The starting design is a nanobody modelled against a peptidyl-prolyl cis-trans isomerase from Vibrio, or possibly one domain of that enzyme. Everything said here about structures and binding comes from computed predictions, with nothing measured.

Target sequence: MKVHYHGELLDGTVFDSSVERGEPISFGLNQVIKGWQEGVQLMVVGEKTRFYIPSNLGYGKNGTGPIPPSAVLIFDVELLAIE

Starting nanobody: QVQLVESGGGLVQAGGSLRLSCAASGITLSYYLPGWYRQAPGKERELVAGINSILGLLYYADSVKGRFTISRDNAKNTVYLQMNSLKPEDTAVYYCAARSYTRRNLSYWGQGTQVTVSS

Here is the predicted structure of the unmutated complex.
């Protein structure tokens, strides 16, 4: 699957954005966090959807890098292509 | 003050292996997207391997796929490049870089380590 995405914390802090980098990503569903697996598999090409991902479907109690422990993640995802 | 320090380069026979390390200070690498670039004499610098998103998705140049592996150890604030099945055309200065999650321009660069592969 090929997407553009923009990720924010609930407080509006942007932690990652393919849109702001200007580079879409390609991935297999098994390579990403569970919240993406559950949400993105329901999308159709050309769709743009906002996901609110609870921490148990994201990076959990530990977080990672710019994502603090127990964070809810907001992703805007645009499905560009199915591989 | 931010520093990225590469190590592990050297002279190796074709078919051999090297492991490059890039130790960071002044930044926490888990807040960045690390990557390895190389520049051979008379050629432009090229991205060889990188971590492309918070999701941990990896990029490899076609010329190194299946031979090179990027990884990182956040506890040591270090990123690695395992280079197997080395070829003379892999001869270059290898640079570590740390890129922003949200900006296209690269943030920090190391000074480079020489890798020379003899036939």
């Amino acid at each position: 699957m090929k997407v553009h995405y923009h990720g924010e914390l609930l407080d509006g802090t942007v932690f990652d954005s393919s849109v702001e980098r200007g580079e879409p990503i390609s991935f297999g569903l098994n390579q990403v966090i569970k919240g993406w697996q559950e949400g993105v598999q329901l999308m159709v090409v050309g769709e743009k959807t906002r996901f609110y991902i609870p921490s148990n479907l994201g990076y959990g109690k530990n977080g990672t890098g710019p994502i603090p422990p127990s964070a809810v993640l907001i992703f805007d995802v645009e499905l560009l292509a199915i591989e | 003050q931010v520093q990225l320090v590469e190590s592990g380069g050297g002279l190796v026979q074709a078919g051999g292996s090297l492991r490059l390390s890039c130790a960071a200070s002044g930044i926490t690498l888990s807040y960045y997207l690390p990557g390895w670039y190389r520049q051979a004499p008379g050629k432009e610098r090229e991205l060889v391997a990188g971590i492309n998103s918070i999701l941990g998705l990896l990029y490899y140049a076609d010329s190194v796929k299946g031979r090179f592996t990027i990884s990182r150890d956040n506890a040591k604030n270090t990123v690695y490049l395992q280079m197997n099945s080395l070829k003379p055309e892999d001869t270059a200065v290898y640079y570590c870089a740390a890129r922003s999650y949200t900006r296209r321009n690269l943030s920090y660069w190391g000074q480079g380590t020489q890798v020379t592969v003899s036939s």

Residues are numbered sequentially along each chain, not by an antibody scheme. All three binding loops meet the target. In CDR1, Tyr31 lies against target Gly65 and Pro66, and Leu33 against target Arg21. In CDR2, Asn52 makes a backbone hydrogen bond with target Arg21, Ile54 nestles among target Phe15, Asp16, Thr64, Pro66 and Ile67, and Leu55 and Leu57 cover a largely hydrophobic patch. In CDR3, Tyr101, Thr102 and Arg104 run along the target from Val14 to Arg21.

Each mutant is made from, and compared with, the best design so far, called the parent. Swapped positions always belong to the nanobody.

## Mutant 1: position 55

Swapping leucine 55 to phenylalanine in CDR2 is predicted to boost binding. Leucine touches target Ile33 and Trp36, and the ring keeps both while also reaching Ile25, Val32 and Phe75. It probably fills this hydrophobic pocket more completely. The mutant becomes the parent.

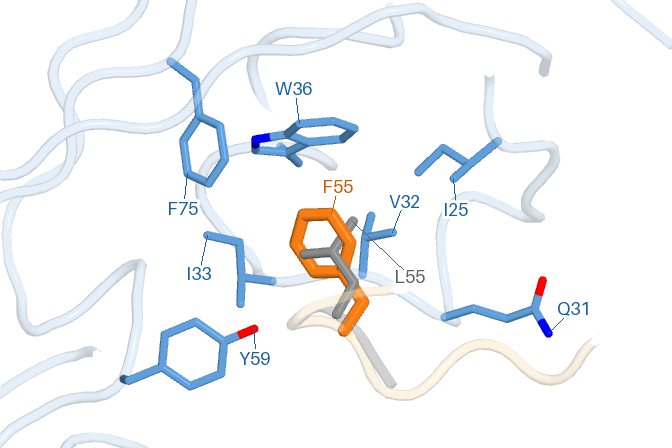
Leucine 55 (old side chain, gray) to phenylalanine (new, orange), with target residues in blue, including Ile25, Val32, Ile33, Trp36 and Phe75. Only one of the repeated predictions is pictured each time, with dashes for its possible hydrogen bonds; the text follows the consensus of the predictions, so the two can differ.

## Mutant 2: position 54

With isoleucine 54 changed to tyrosine in CDR2, the mutant underperforms badly in silico. Ile54 fits among target Asp16, Tyr59, Thr64, Pro66 and Ile67, with backbone hydrogen bonds to Asp16 and Tyr59. The mutant cannot be placed reliably, perhaps because the space is too tight for a ring. Ile54 stays.

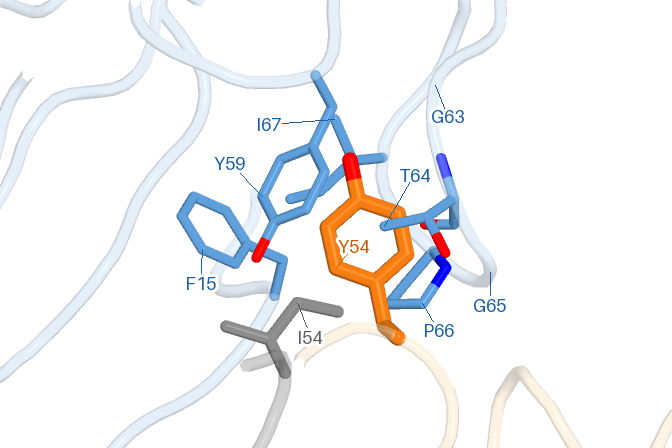
Isoleucine 54 to tyrosine, overlaid on the parent's pose near target Tyr59, Thr64, Pro66 and Ile67.

## Mutant 3: positions 30, 55 and 57

Serine 30 to arginine in CDR1, with phenylalanine 55 to leucine and leucine 57 to asparagine in CDR2, is predicted to diminish binding. In the parent, Ser30 grazes target Gly65 and Pro66, while Leu57 covers Ile25, Phe27 and Gln31. No dependable pose emerges. Losing hydrophobic bulk at both CDR2 positions is a plausible cause, but the swaps cannot be separated. None is kept.

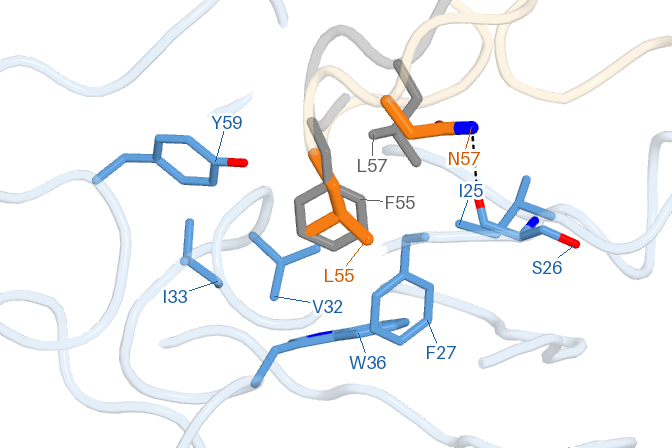
Phenylalanine 55 to leucine and leucine 57 to asparagine, near target Ile25, Phe27, Ile33 and Trp36.

## Mutant 4: position 99

Arginine 99 to glutamate in CDR3 sharply diminishes predicted binding. Arg99 has no consistent contact with the target in this parent, so the contacts do not explain why reversing its charge leaves the pose uncertain. The parent stands.

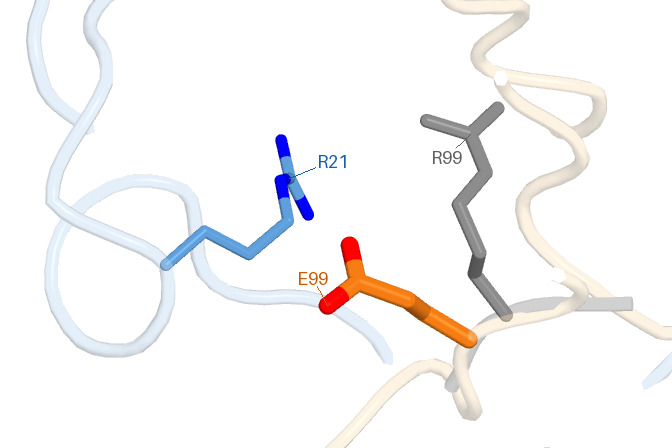
Arginine 99 to glutamate, with target Arg21.

## Mutant 5: position 57

The mutant carrying leucine 57 to tyrosine in CDR2 underperforms by a wide margin in silico. Leucine rests on target Ile25, Phe27 and Gln31, whereas the tyrosine version finds no convincing placement. A long, rigid ring may not fit there. The swap is dropped.

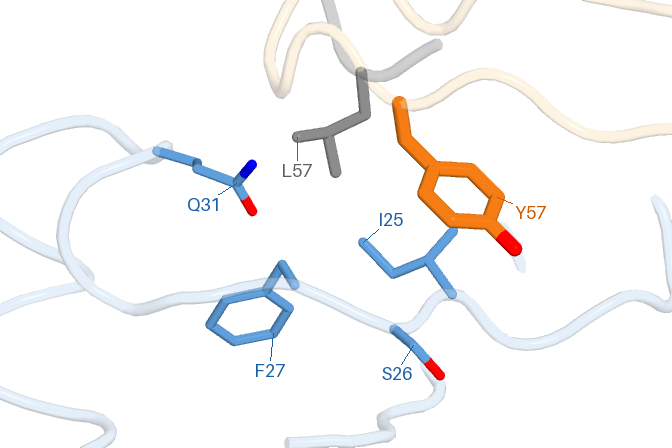
Leucine 57 to tyrosine, beside target Ile25, Phe27 and Gln31.

## Mutant 6: positions 54, 55 and 101

Isoleucine 54 to tyrosine and phenylalanine 55 to tryptophan in CDR2, plus tyrosine 101 to methionine in CDR3, are predicted to diminish binding greatly. The parent's Tyr101 touches target Phe15, Asp16 and Pro66 and makes backbone hydrogen bonds with Ser17 and Arg21. The mutant has no trustworthy pose and is set aside. Tyr54 alone had a similar effect, so this says little about the other swaps.

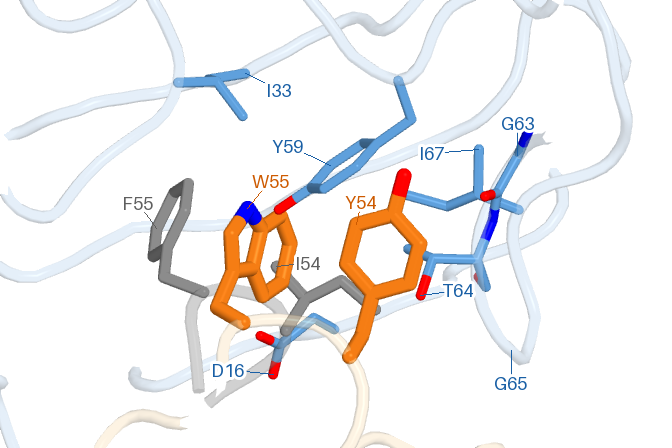
Phenylalanine 55 to tryptophan and isoleucine 54 to tyrosine, overlaid on the parent's pose near target Asp16, Ile33, Tyr59 and Ile67.

## Mutant 7: positions 31, 101 and 102

Combining tyrosine 31 to tryptophan in CDR1 with tyrosine 101 to glutamate and threonine 102 to valine in CDR3 gives a mutant that underperforms severely in silico. In the parent, Tyr31 meets target Gly65, and Thr102 meets Val14 and Asp16. Glu101 could be repelled by target Asp16, but with the pose unresolved and several swaps at once, that is conjecture. Nothing carries forward.

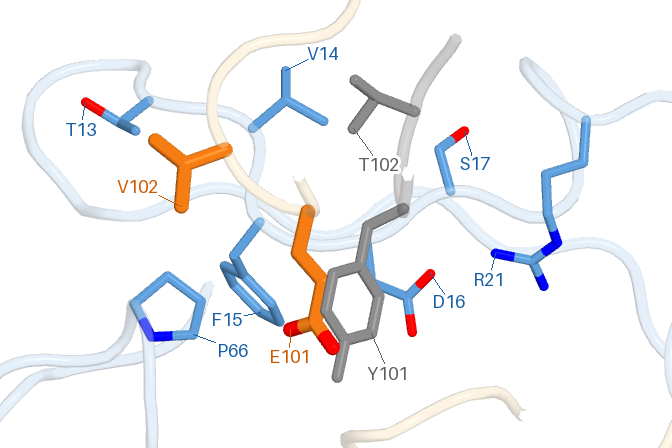
Tyrosine 101 to glutamate and threonine 102 to valine, near target Val14, Asp16, Ser17 and Pro66.

## Mutant 8: positions 30, 53 and 101

Predicted binding is much diminished by serine 30 to phenylalanine in CDR1, serine 53 to proline in CDR2 and tyrosine 101 to glutamate in CDR3. Both serines only brush the target, Ser53 at Tyr5, Asp16 and Arg21. No reliable complex is found. Proline might distort CDR2, and the Tyr101 ring is again missing, but neither is tested alone. The parent is retained.

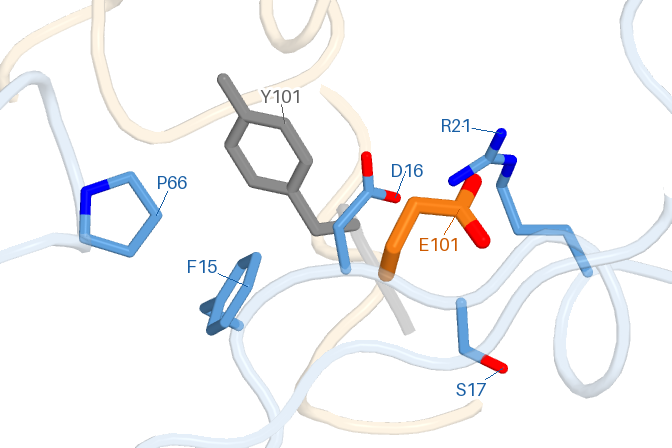
Tyrosine 101 to glutamate, overlaid on the parent's pose near target Phe15, Asp16, Ser17, Arg21 and Pro66.

## Mutant 9: positions 31, 55 and 107

Tyrosine 31 to aspartate in CDR1, phenylalanine 55 to leucine in CDR2 and serine 107 to alanine in CDR3 together underperform in silico. Asp31 only skims target Gly65, where tyrosine lay firmly. Leu55 keeps target Val32, Ile33 and Trp36 but loses Ile25 and Phe75, and position 107 has no steady contact either way. The emptier pocket probably contributes, in line with the first mutant. These swaps are discarded.

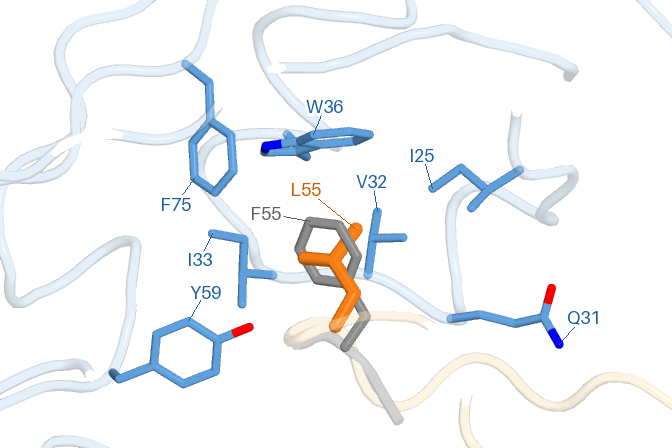
Phenylalanine 55 to leucine, among target Ile25, Val32, Ile33, Trp36 and Phe75.

## Mutant 10: position 30

Serine 30 to glutamate in CDR1 leaves predicted binding essentially unchanged. Glutamate settles against target Gly65, which serine only grazes, but gains no charged partner. This peripheral contact seems to add little, and Ser30 stays.

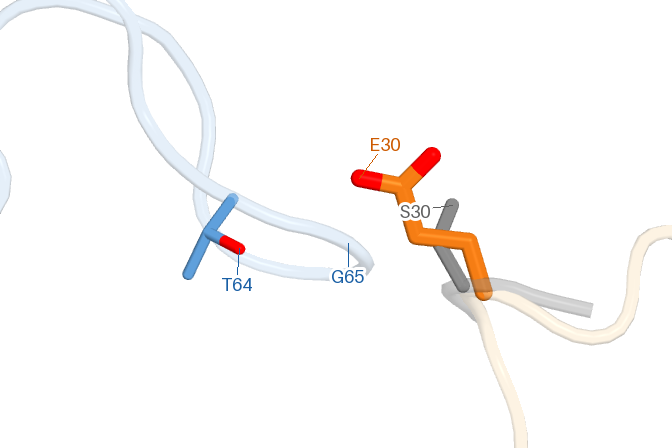
Serine 30 to glutamate, next to target Thr64 and Gly65.

## Mutant 11: position 55

With phenylalanine 55 swapped to glutamine in CDR2, the mutant roughly matches the parent in silico. Glutamine keeps target Val32 and Ile33, loses Ile25, Trp36 and Phax75's side of the pocket, and hydrogen-bonds to the backbone of Ile33. Nearby, the nanobody's Ile54 trades target Tyr59 for Phe15. The new polar bond may offset the lost hydrophobic contact. Phe55 is retained.

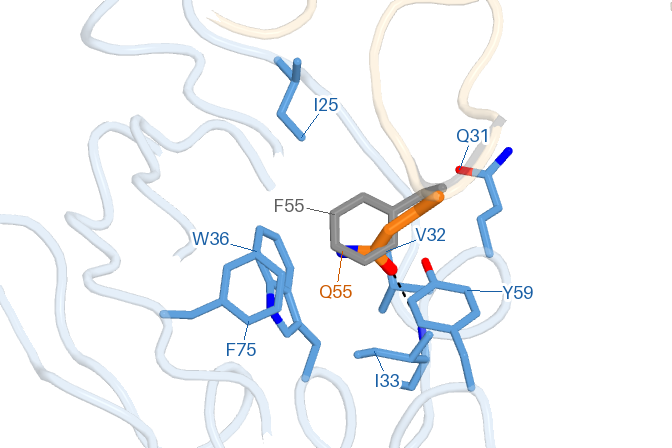
Phenylalanine 55 to glutamine, among target Ile25, Val32, Ile33, Trp36 and Phe75.

## Mutant 12: position 53

Changing serine 53 to glutamate in CDR2 is predicted to diminish binding steeply. Serine sits just within reach of target Tyr5, Asp16 and Arg21, and the mutant has no credible pose. A longer, negative side chain may be crowded here or repelled by Asp16. Ser53 stays.

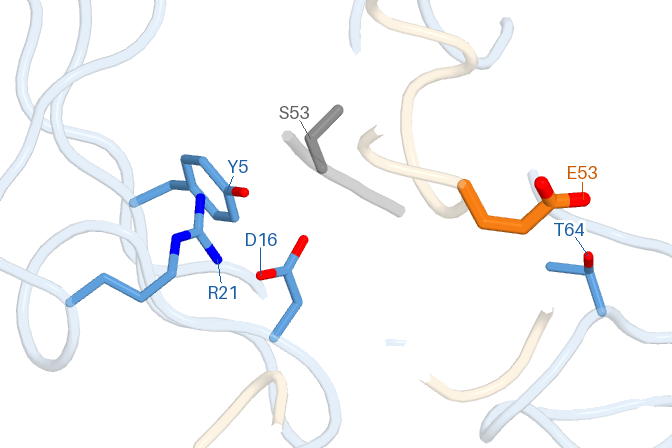
Serine 53 to glutamate, overlaid on the parent's pose near target Tyr5, Asp16 and Arg21.

## Mutant 13: position 57

Leucine 57 to phenylalanine in CDR2 underperforms heavily in silico. Leucine's fit against target Ile25, Phe27 and Gln31 gives way to an uncertain pose, as it did with tyrosine. That points to the ring itself as the likely problem, more than tyrosine's hydroxyl. The swap is rejected.

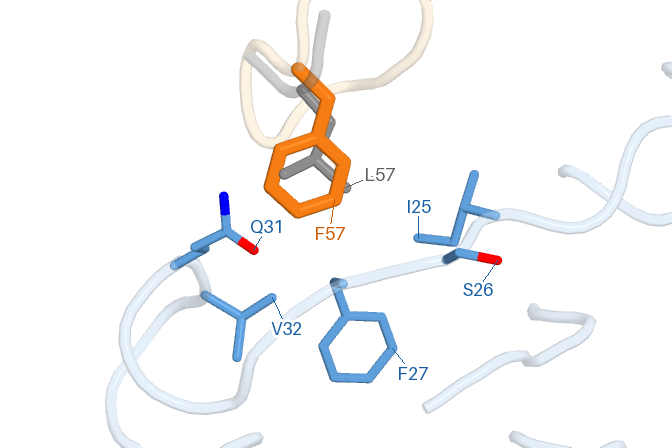
Leucine 57 to phenylalanine, beside target Ile25, Phe27 and Gln31.

## Mutant 14: position 52

Asparagine 52 to arginine in CDR2 outperforms the parent in silico. The backbone hydrogen bond with target Arg21 survives, and the long, positive side chain adds a salt bridge to target Glu23. The nanobody's Arg99 also comes into contact with target Arg21. The new charge pair is the likeliest source of the gain, and this mutant becomes the parent.

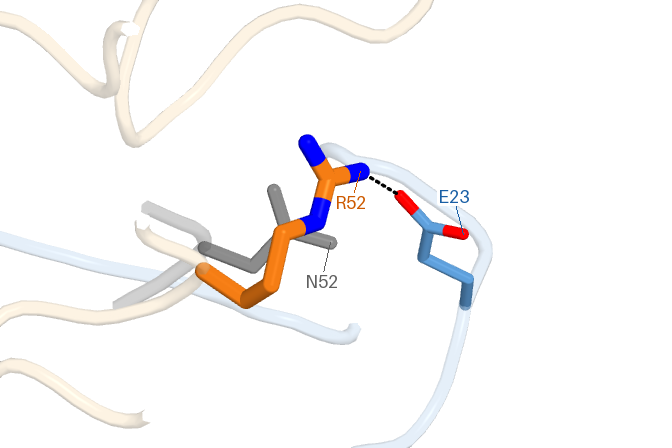
Asparagine 52 to arginine, with target Glu23.

## Mutant 15: positions 57, 99 and 107

Leucine 57 to valine in CDR2, with arginine 99 to glutamate and serine 107 to aspartate in CDR3, is predicted to boost binding. Valine keeps only target Phe27, giving up Ile25 and Gln31. Arg99 had a salt bridge to target Glu23 and a hydrogen bond to the backbone of Arg21, but also sat close to Arg21's like charge. Neither Glu99 nor Asp107 makes a steady contact. Elsewhere, Ser53 gains target Ile25, Arg103 gains target Arg21, and Arg104 gains target Val14.

Relief of charge repulsion may help, yet Glu99 alone fared very poorly in an earlier parent, so its effect seems to depend on context and no single swap earns the credit. All three pass into the new parent.

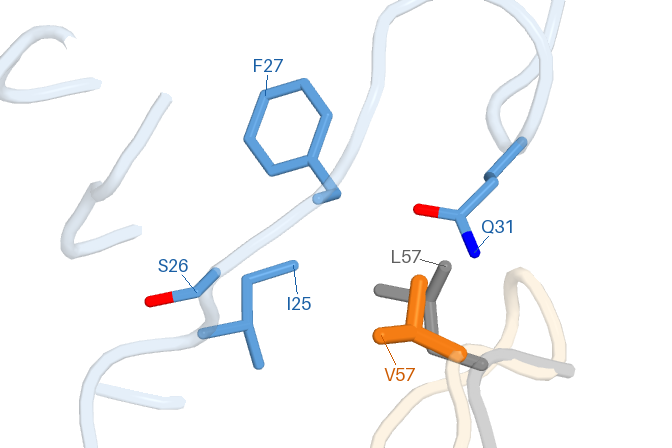
Leucine 57 to valine, beside target Ile25, Phe27 and Gln31.

## Mutant 16: position 55

The swap of phenylalanine 55 to tryptophan in CDR2 underperforms in silico. Tryptophan keeps the pocket contacts and adds target Tyr5 and a backbone hydrogen bond with Tyr59. However, Ser53 loses target Ile25, and Ile54 no longer rests on target Tyr59, gaining Phe15 instead. The larger ring may nudge its neighbours out of place, so extra contacts need not mean a better fit. Phe55 stays.

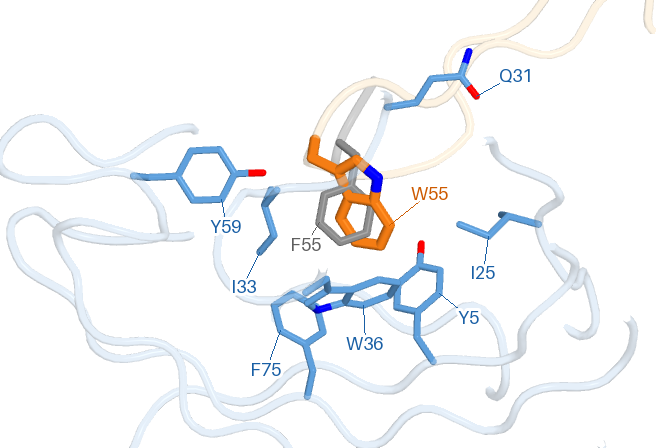
Phenylalanine 55 to tryptophan, among target Tyr5, Ile25, Ile33, Trp36, Tyr59 and Phe75.

## Mutant 17: positions 31, 101 and 102

Tyrosine 31 to lysine in CDR1, joined by tyrosine 101 to isoleucine and threonine 102 to tryptophan in CDR3, drastically diminishes predicted binding. In the parent, both tyrosines flank target Pro66, Tyr31 hydrogen-bonds to the backbone of Gly65, and Thr102 lies against Val14 and Asp16. The mutant cannot be positioned with confidence. Lost rings or added bulk at 102 could each be responsible, and the parent stands.

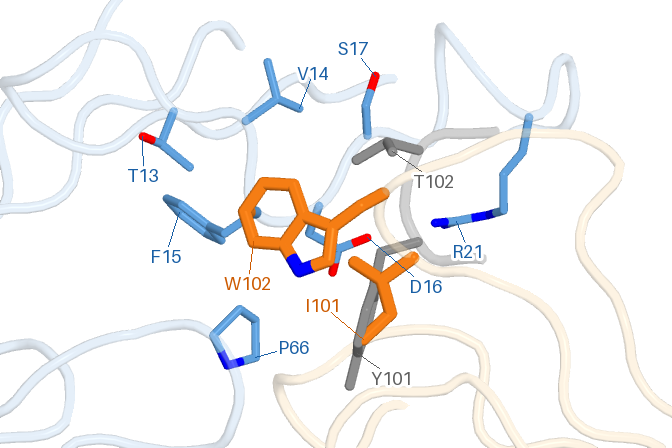
Threonine 102 to tryptophan and tyrosine 101 to isoleucine, near target Val14, Asp16, Ser17 and Pro66.

## Mutant 18: position 52

Returning arginine 52 to asparagine in CDR2 is predicted to diminish binding. Asparagine keeps the backbone hydrogen bond with target Arg21 and touches Ile25, but the salt bridge to Glu23 disappears. This supports the value of that charge pair in a second background. Arg52 is kept.

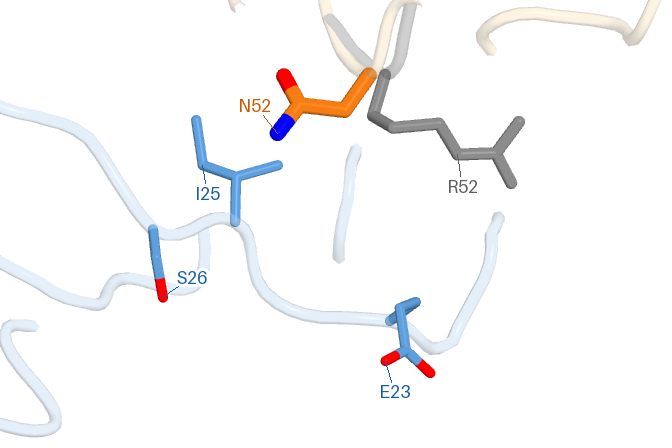
Arginine 52 to asparagine, near target Glu23, Ile25 and Ser26.

## Mutant 19: position 33

With leucine 33 swapped to tyrosine in CDR1, the mutant greatly underperforms in silico. Leucine leans on target Arg21, while the tyrosine version yields no dependable pose. The ring may crowd an arginine that several nanobody residues engage. Leu33 stays.

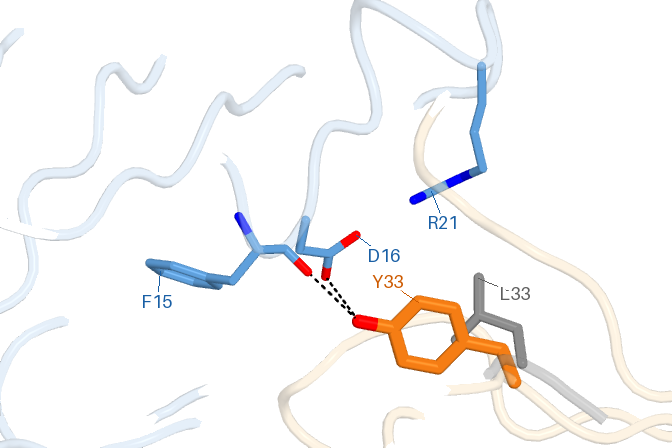
Leucine 33 to tyrosine, near target Phe15, Asp16 and Arg21.

## The resulting design

The best design overall is mutant 15, which far outperforms the starting nanobody in silico and has a confidently predicted interface. It carries Arg52, Phe55, Val57, Glu99 and Asp107.

Final sequence: QVQLVESGGGLVQAGGSLRLSCAASGITLSYYLPGWYRQAPGKERELVAGIRSIFGVLYYADSVKGRFTISRDNAKNTVYLQMNSLKPEDTAVYYCAAESYTRRNLDYWGQGTQVTVSS

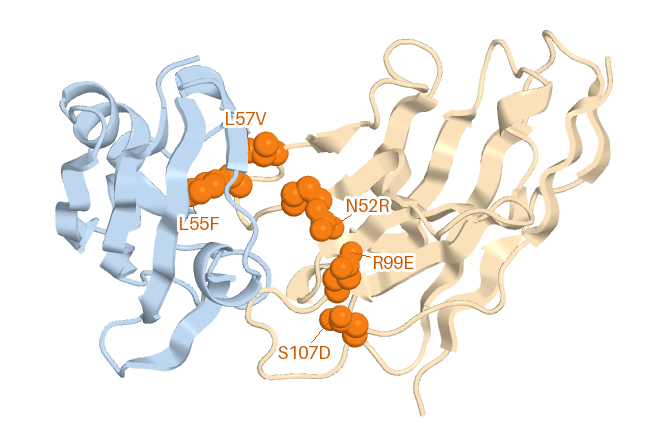
The whole final complex, with the target in pale blue, the nanobody in pale orange and side chains that differ from the start as orange spheres.

## What this target wants

The predictions favor a CDR2 matched closely to the target in size and charge. Phenylalanine at 55 suits the pocket of target Ile25, Val32, Ile33, Trp36 and Phe75. Leucine and tryptophan do less well, while glutamine, with its hydrogen bond, does about equally. Arginine at 52 pairs with target Glu23. Around these, the models favor keeping serine at 53, isoleucine at 54, and leucine or valine at 57 against target Phe27.

In the other loops, the favored design keeps Tyr31 and Tyr101 around target Pro66, Leu33 against Arg21, and Thr102 against Val14 and Asp16. Its Arg103 engages target Glu20 and Arg21, and Arg104 forms a salt bridge with Glu20. Of these, only Leu33 is tested alone, though every combination that replaces Tyr101 fares very poorly.

The predictions argue against tyrosine at 33 or 54, an aromatic ring at 57, and glutamate at 53. Glutamate at 99 is favored only in company, alongside Arg52, Val57 and Asp107.